Side-chain swaps in a minibinder against a terminase domain protein

The target is a Persicobacteraceae protein containing a terminase ATPase subunit N-terminal domain, and the sequence here may be only one domain of it. Its site is mostly helical, mixing nonpolar patches with many acidic side chains.

Target: MGKYDEIREVAQGLYIKGKLSKKKIAEFVGVTDKTLRTWVEKHAWDQLKEAQSVTRQQLLADAYAQLKAVNKAVQDRGGVPDKALTDAKSVLRKEIEQLSDSPLHLYVEIYTEVSEWLVEQRPDKAGEVSKLFLEFLDQKNESA

Starting binder, 83 residues with two helices facing the site: SEEEADEAADRASAKELKRLNKEFARLIAELQALRIAYVAAGGEGSAEYERKAKSLKSQLFKVALQILEVVLGLLLRAHRRRQ

The predicted pose of the binder on its target:
């Protein structure tokens, strides 16, 4: 049980990240395709993968879109810098740097990993601890 | 049945994630539009811009927290099924 659970946790991480096919994952962790398919269905890995992909995709899209928006706004103003445009570009650059270095995606990733660990190791406390973590994150957002 | 309740909860989670993703994308587009307008105005009204941008970023953070809450529900249900 414990060894198989460890193998399943590795397979789950690989599946949710979405980089490898089910066949490659099964081969890597040393289980049958049938065993892996059973895990995917029984443990809702497709739903977890969608939730993780949506969160990460949106955060990355924000960073890229903001970089593109700054460049476009400068070009739409003719591309020739004056003081007002230079100042506005500097403000937007600082905001993009803050969003690009923002801990938001880090908080999402850490919360997910901590919650996964809690569900596996302390399912009796997972809900309570995870909700307290969300309260902490909400307070940090309001204090910013 | 228990199985039907779990399937309904999983479907509700998927629907909620889709809704939250659309709201997150809408807020991103609104923030982008705000930035474009600020640059087009030559940087006039920076205090108003900063206030509106801060409000949008706070809303984005709250939507991200809602996504995480849905993820927790998925993890707990998946764990229970493994028992």
């Amino acid at each position: 049980m414990g060894k198989y659970d460890e193998i399943r946790e590795v397979a789950q991480g690989l599946y949710i990240k979405g980089k490898l096919s089910k066949k490659k994952i099964a081969e890597f962790v040393g289980v049958t395709d049938k065993t892996l398919r059973t895990w995917v269905e029984k443990h809702a890995w497709d739903q977890l993968k969608e939730a993780q992909s949506v969160t990460r995709q949106q955060l990355l899209a924000d960073a890229y879109a903001q970089l593109k928006a700054v460049n476009k706004a400068v070009q739409d103003r003719g591309g020739v810098p004056d003081k007002a445009l230079t100042d506005a570009k500097s403000v937007l650059r600082k905001e993009i740097e803050q969003l690009s270095d923002s801990p938001l995606h880090l908080y999402v990733e850490i919360y997910t990993e901590v919650s996964e660990w809690l569900v596996e190791q302390r399912p009796d406390k997972a809900g309570e601890v995870s909700k307290l973590f969300l309260e902490f994150l909400d307070q940090k957002n309001e204090s910013a | 049945s228990e199985e039907e309740a779990d399937e309904a909860a999983d479907r509700a989670s998927a629907k909620e994630l889709k809704r939250l993703n659309k709201e997150f994308a809408r807020l991103i587009a609104e923030l982008q539009a705000l930035r474009i307008a600020y640059v087009a105005a030559g940087g006039e009204g920076s205090a108003e811009y900063e206030r509106k941008a801060k409000s949008l970023k706070s809303q984005l953070f709250k939507v991200a927290l809602q996504i995480l809450e849905v993820v927790l529900g998925l993890l707990l249900r998946a764990h229970r099924r493994r028992q």

All structures and outcomes here are computed, with nothing measured at the bench. Every swap is in the binder, and each variant is compared with the baseline, the best design so far.

Is the Asn21Tyr variant predicted to strengthen or weaken binding?

Result: Predicted to weaken it. Asn21, in the binder's first helix, has no consistent partner at this stage. With tyrosine the complex cannot be placed reliably, so crowding by the ring is only a guess.

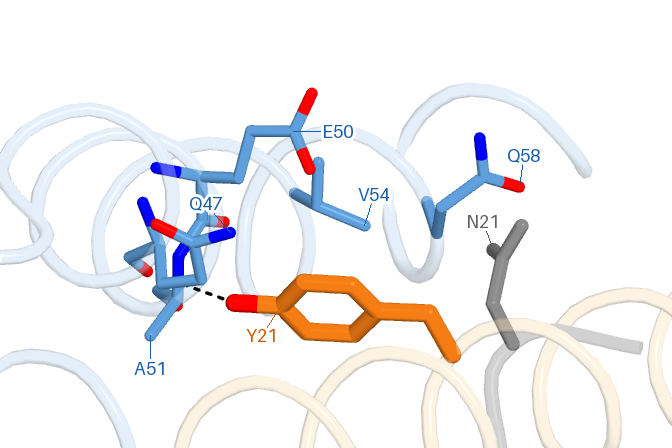
Asn21Tyr near target Gln47, Glu50 and Ala51, with the old side chain gray, the new one orange and target residues blue. These views use one predicted model apiece and draw its polar contacts as dashes; the discussion ignores those that don't recur across predictions.

How do Phe24Lys and Ile36Arg, both in the first helix, alter recognition of the target?

Result: Predicted recognition improves greatly. The binder shifts, and position 24 trades contact with target Gln58 for a hydrogen bond to the backbone of target Glu50. Position 36, previously unengaged, grazes target Gln66. Positive charge plausibly suits this acidic surface, though neither swap can be credited alone. Both enter the baseline.

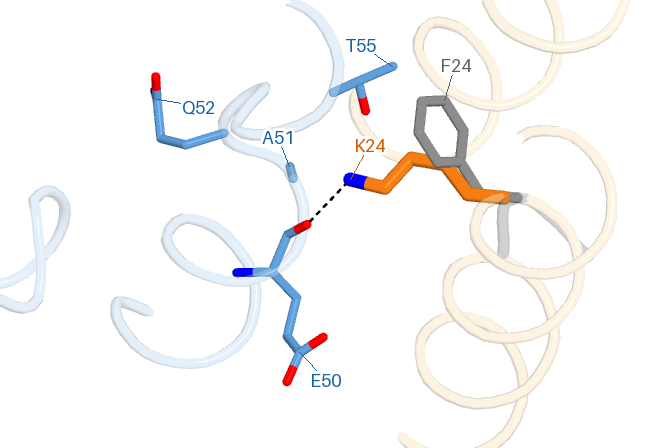
Phe24Lys near target Glu50, Ala51, Gln52 and Thr55, with the old binder laid onto the new pose.

Is Leu60Ile, in the second helix, worth making?

Result: Not for binding; little change is expected. Both isomers merely brush target Thr55 and Leu59, so their branching probably matters little. Leucine stays.

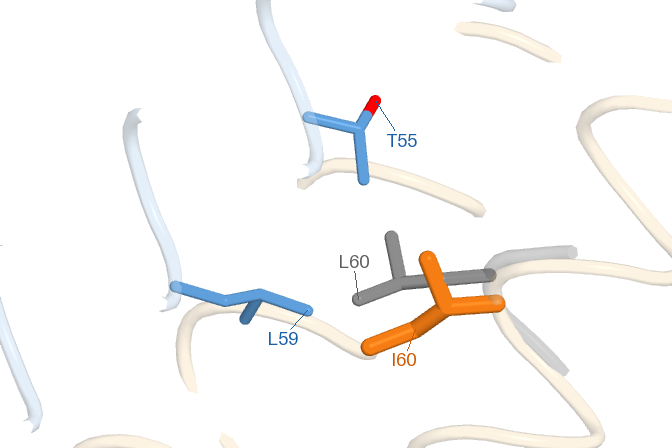
Leu60Ile beside target Thr55 and Leu59.

Which way does affinity move with Leu60Ile plus Leu72Ala?

Result: Downward, by prediction. The binder's Leu72 lightly touches a target patch including Tyr111, Val119 and Ser130, while alanine reaches only Tyr111. Since Leu60Ile alone is neutral, the shorter side chain at 72 is the likely cause.

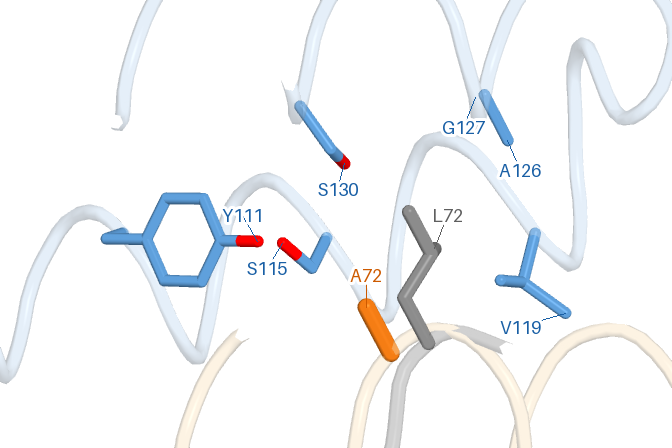
Leu72Ala facing target Tyr111, Val119 and Ser130.

Would Gln32His with Leu65Val disrupt binding?

Result: Yes, modelled binding suffers. Histidine keeps glutamine's contact with target Asp62. In the second helix, valine retains target Leu134 but loses Leu137 and Asp138, and binder Lys62 loses its salt bridges to target Asp138 and Glu142. Reduced reach may be responsible, but the swaps are not tested separately.

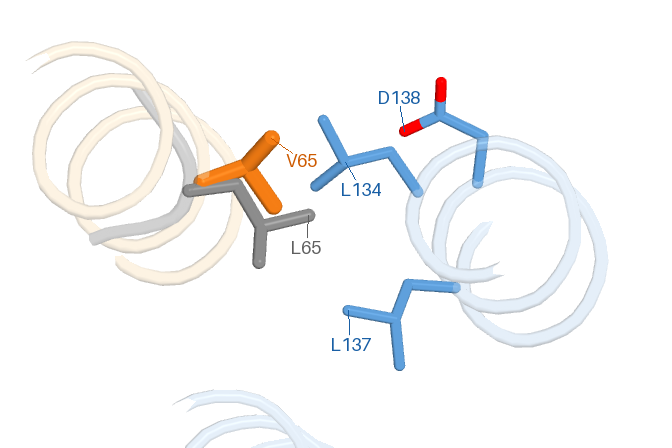
Leu65Val against target Leu134, Leu137 and Asp138.

Should we expect Gly42Asp, in the loop between the binder's helices, to strengthen or weaken binding?

Result: It is predicted to weaken it. Glycine skims target Ala84 and Leu85. Aspartate forms a salt bridge with target Arg77 but also approaches target Asp82, and repulsion or lost loop flexibility may outweigh the new pairing.

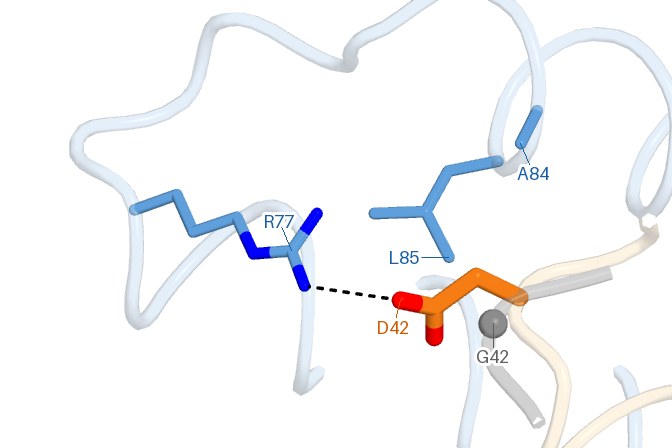
Gly42Asp near target Arg77, Ala84 and Leu85.

What does Ile28Asn do to recognition?

Result: Computed recognition worsens. This first-helix isoleucine rests against target Thr55, whereas asparagine makes only glancing contact with target Gln58 and Leu59. A polar amide seems a poor replacement for that nonpolar surface.

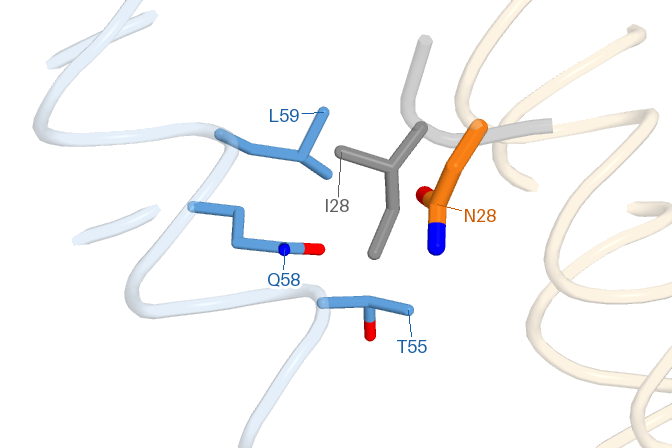
Ile28Asn beside target Thr55, Gln58 and Leu59.

Is there anything to gain from Asn21Asp?

Result: Not in binding, which is predicted to stay level. In the current baseline, binder Asn21 hydrogen-bonds to target Glu50. Aspartate gives that up, suggesting the bond contributes little. Asparagine remains.

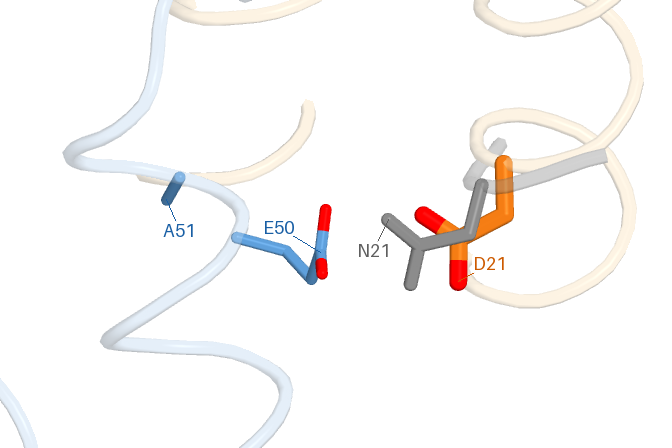
Asn21Asp near target Glu50 and Ala51.

Where does affinity go with Ala64Glu and Leu72Phe, both in the second helix?

Result: Nowhere much, in the prediction. Glutamate hydrogen-bonds to target Thr55 where alanine had no partner, and phenylalanine sits more closely than leucine against target Ser115, Val119 and Ser130. However, binder Leu76 loses target Val119 and Pro123, so gains and losses may cancel. Neither swap is kept.

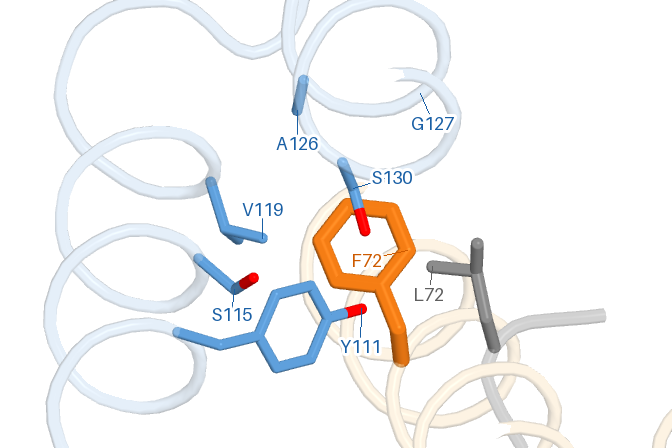
Leu72Phe facing target Ser115, Val119, Ala126 and Ser130.

Would the first-helix pair Gln32Glu and Arg35Lys disrupt binding?

Result: Yes, predicted binding falls sharply. Binder Arg35 forms salt bridges with target Asp62 and Glu95 and hydrogen-bonds to the backbone of target Leu59. Of these links, lysine keeps only Glu95. Meanwhile, glutamate replaces a neutral contact with target Asp62 by a like charge. Together the swaps probably turn attraction there into repulsion.

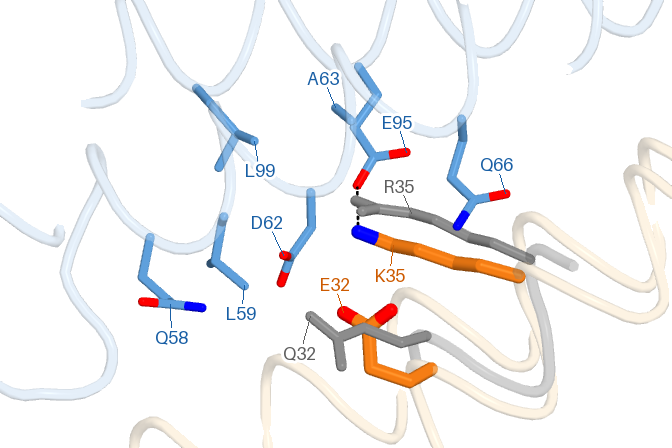
Arg35Lys and Gln32Glu around target Leu59, Asp62, Gln66 and Glu95.

Is Tyr38Lys predicted to tighten or loosen binding?

Result: Predicted to loosen it. Late in the first helix, tyrosine lies against target Ala88, while lysine contacts target Val91 instead. A broad ring may cover this nonpolar patch better than a flexible, charged chain.

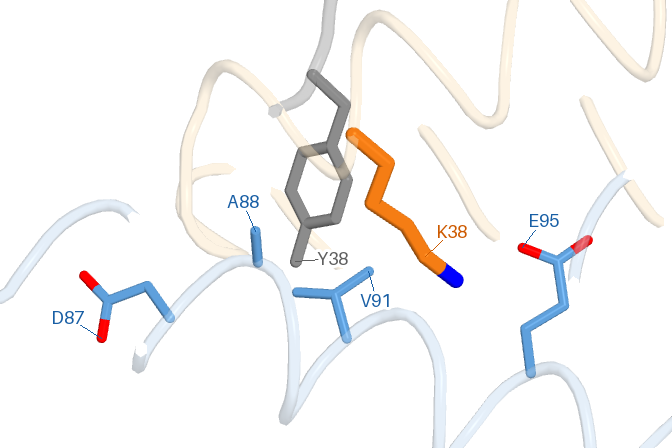
Tyr38Lys near target Asp87, Ala88, Val91 and Glu95.

How does Glu44Lys alter recognition?

Result: Modelled recognition is essentially unchanged. This loop position's contact with target Ala84 becomes fainter. Neither side chain forms a salt bridge to the target, which may explain why reversing the charge is tolerated. The baseline stands.

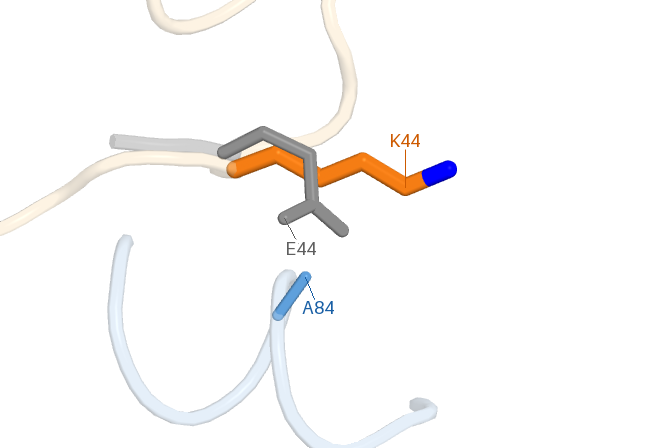
Glu44Lys beside target Ala84.

Consider Ala64Lys: is it worth it?

Result: Probably, yes. A large gain in binding is predicted. Alanine has no lasting contact, and lysine only grazes target Ala51, Ser53 and Val108, which hardly explains the gain. Changes along the first helix may contribute, as binder Leu17 meets target Leu48 and binder Lys18 and Asn21 engage target Gln47. This variant becomes the baseline.

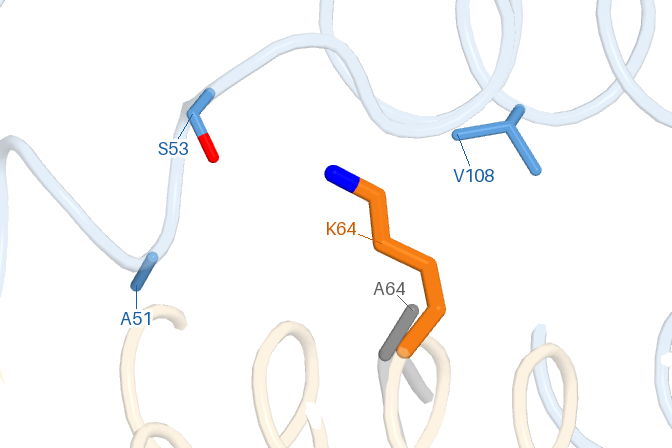
Ala64Lys among target Ala51, Ser53 and Val108.

In which direction does Val39His move affinity?

Result: Steeply downward, as computed. Valine, late in the first helix, nestles against target Gln66, Ala69 and Val70. Histidine meets target Ala88 and Leu92 instead, and the binder's distant contacts with target Gln47 and Leu48 slip. The larger, polar ring probably does not fit valine's niche.

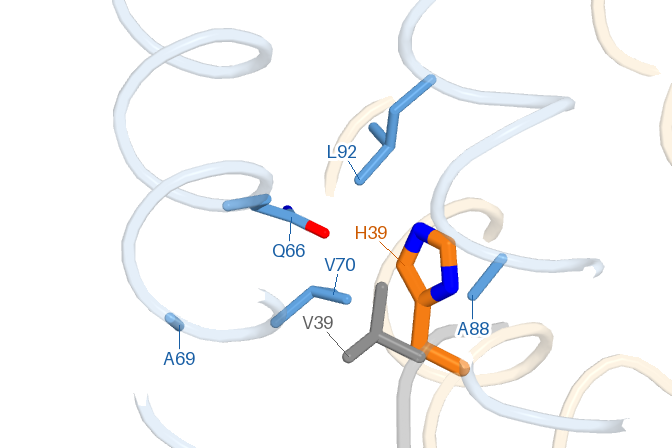
Val39His among target Gln66, Ala69, Val70, Ala88 and Leu92.

Would Gly42Phe disturb binding?

Result: Yes, severely, according to the prediction. Glycine's light touch on target Ala84 and Leu85 gives way to a complex too uncertain to interpret. With aspartate also unfavorable here, the loop may need glycine's small size or backbone freedom.

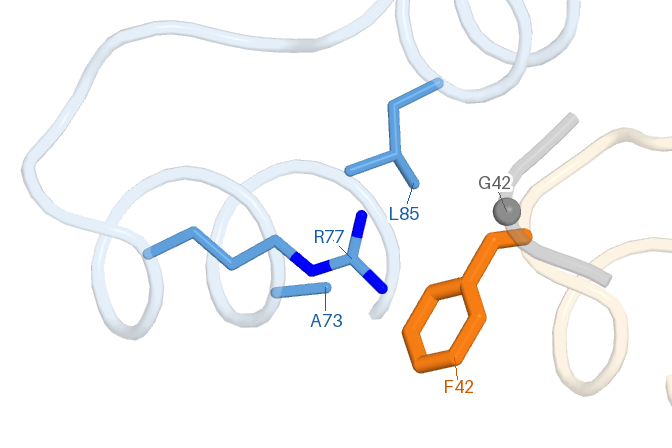
Gly42Phe near target Ala73, Arg77 and Leu85.

Is Lys18Met expected to strengthen or weaken binding?

Result: Expected to weaken it greatly. This first-helix lysine leans on target Gln47, while methionine finds no regular partner, and binder Asn21 loses hydrogen bonds to target Gln47 and Ala51. Lysine may steady this stretch through its contact or its charge.

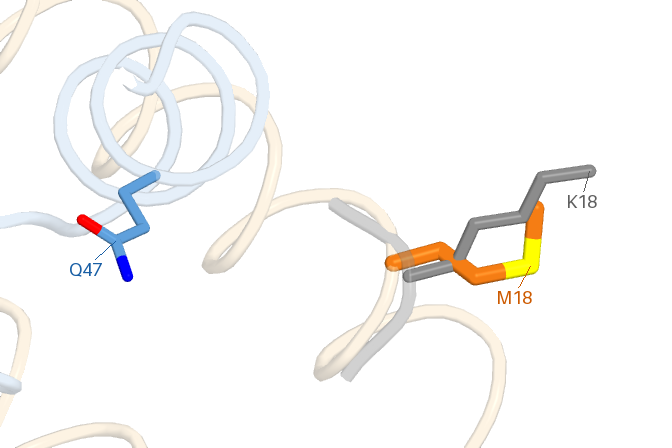
Lys18Met beside target Gln47.

How does recognition respond to Glu50Lys with Lys64Val, both in the second helix?

Result: It is predicted to worsen. The binder's Glu50 contacts target Val91 and forms a salt bridge with target Lys94, and lysine does neither. Valine at 64 keeps a faint touch on target Val108 and exchanges target Ala51 and Ser53 for Thr55. Either the broken bridge or the removal of binder Lys64 could account for the drop.

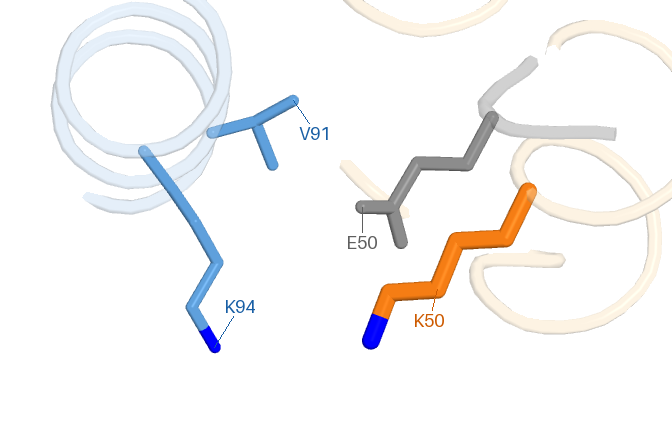
Glu50Lys near target Val91 and Lys94.

The best design overall carries Phe24Lys, Ile36Arg and Ala64Lys. Its interface is confidently modelled, and it is predicted to bind far better than the start.

Final binder: SEEEADEAADRASAKELKRLNKEKARLIAELQALRRAYVAAGGEGSAEYERKAKSLKSQLFKVKLQILEVVLGLLLRAHRRRQ

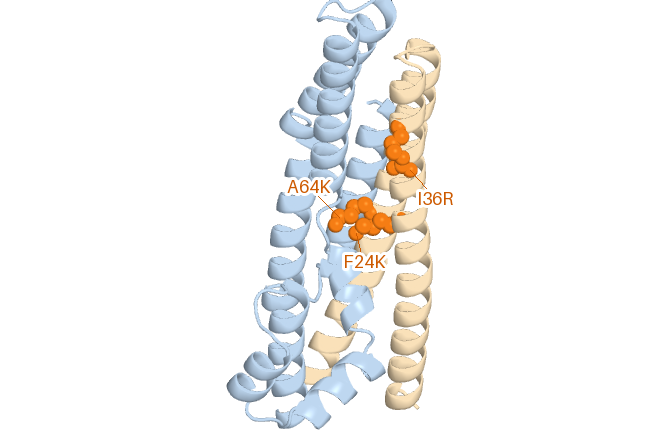
The final complex, with the target pale blue, the binder pale orange and the side chains changed by Phe24Lys, Ile36Arg and Ala64Lys as orange spheres.

What, then, does this target want? The predictions favor well-placed positive charge on the binder: lysine at 18 and 64, Lys24 and Arg36 as a pair, and Arg35 between target Asp62 and Glu95, with neutral Gln32 beside it on the binder. Added lysine is no general remedy, being neutral at binder position 44 and harmful at 38, and the best design keeps glutamate at 50 opposite target Lys94.

They also favor nonpolar binder side chains of suitable size: isoleucine at 28, tyrosine's ring at 38, compact valine at 39, at least leucine's bulk at 72 and, less certainly, leucine at 65. They argue against replacing the binder's loop glycine at 42, putting a ring at 21 or 39, and bringing an acid near target Asp62 while removing its arginine partner.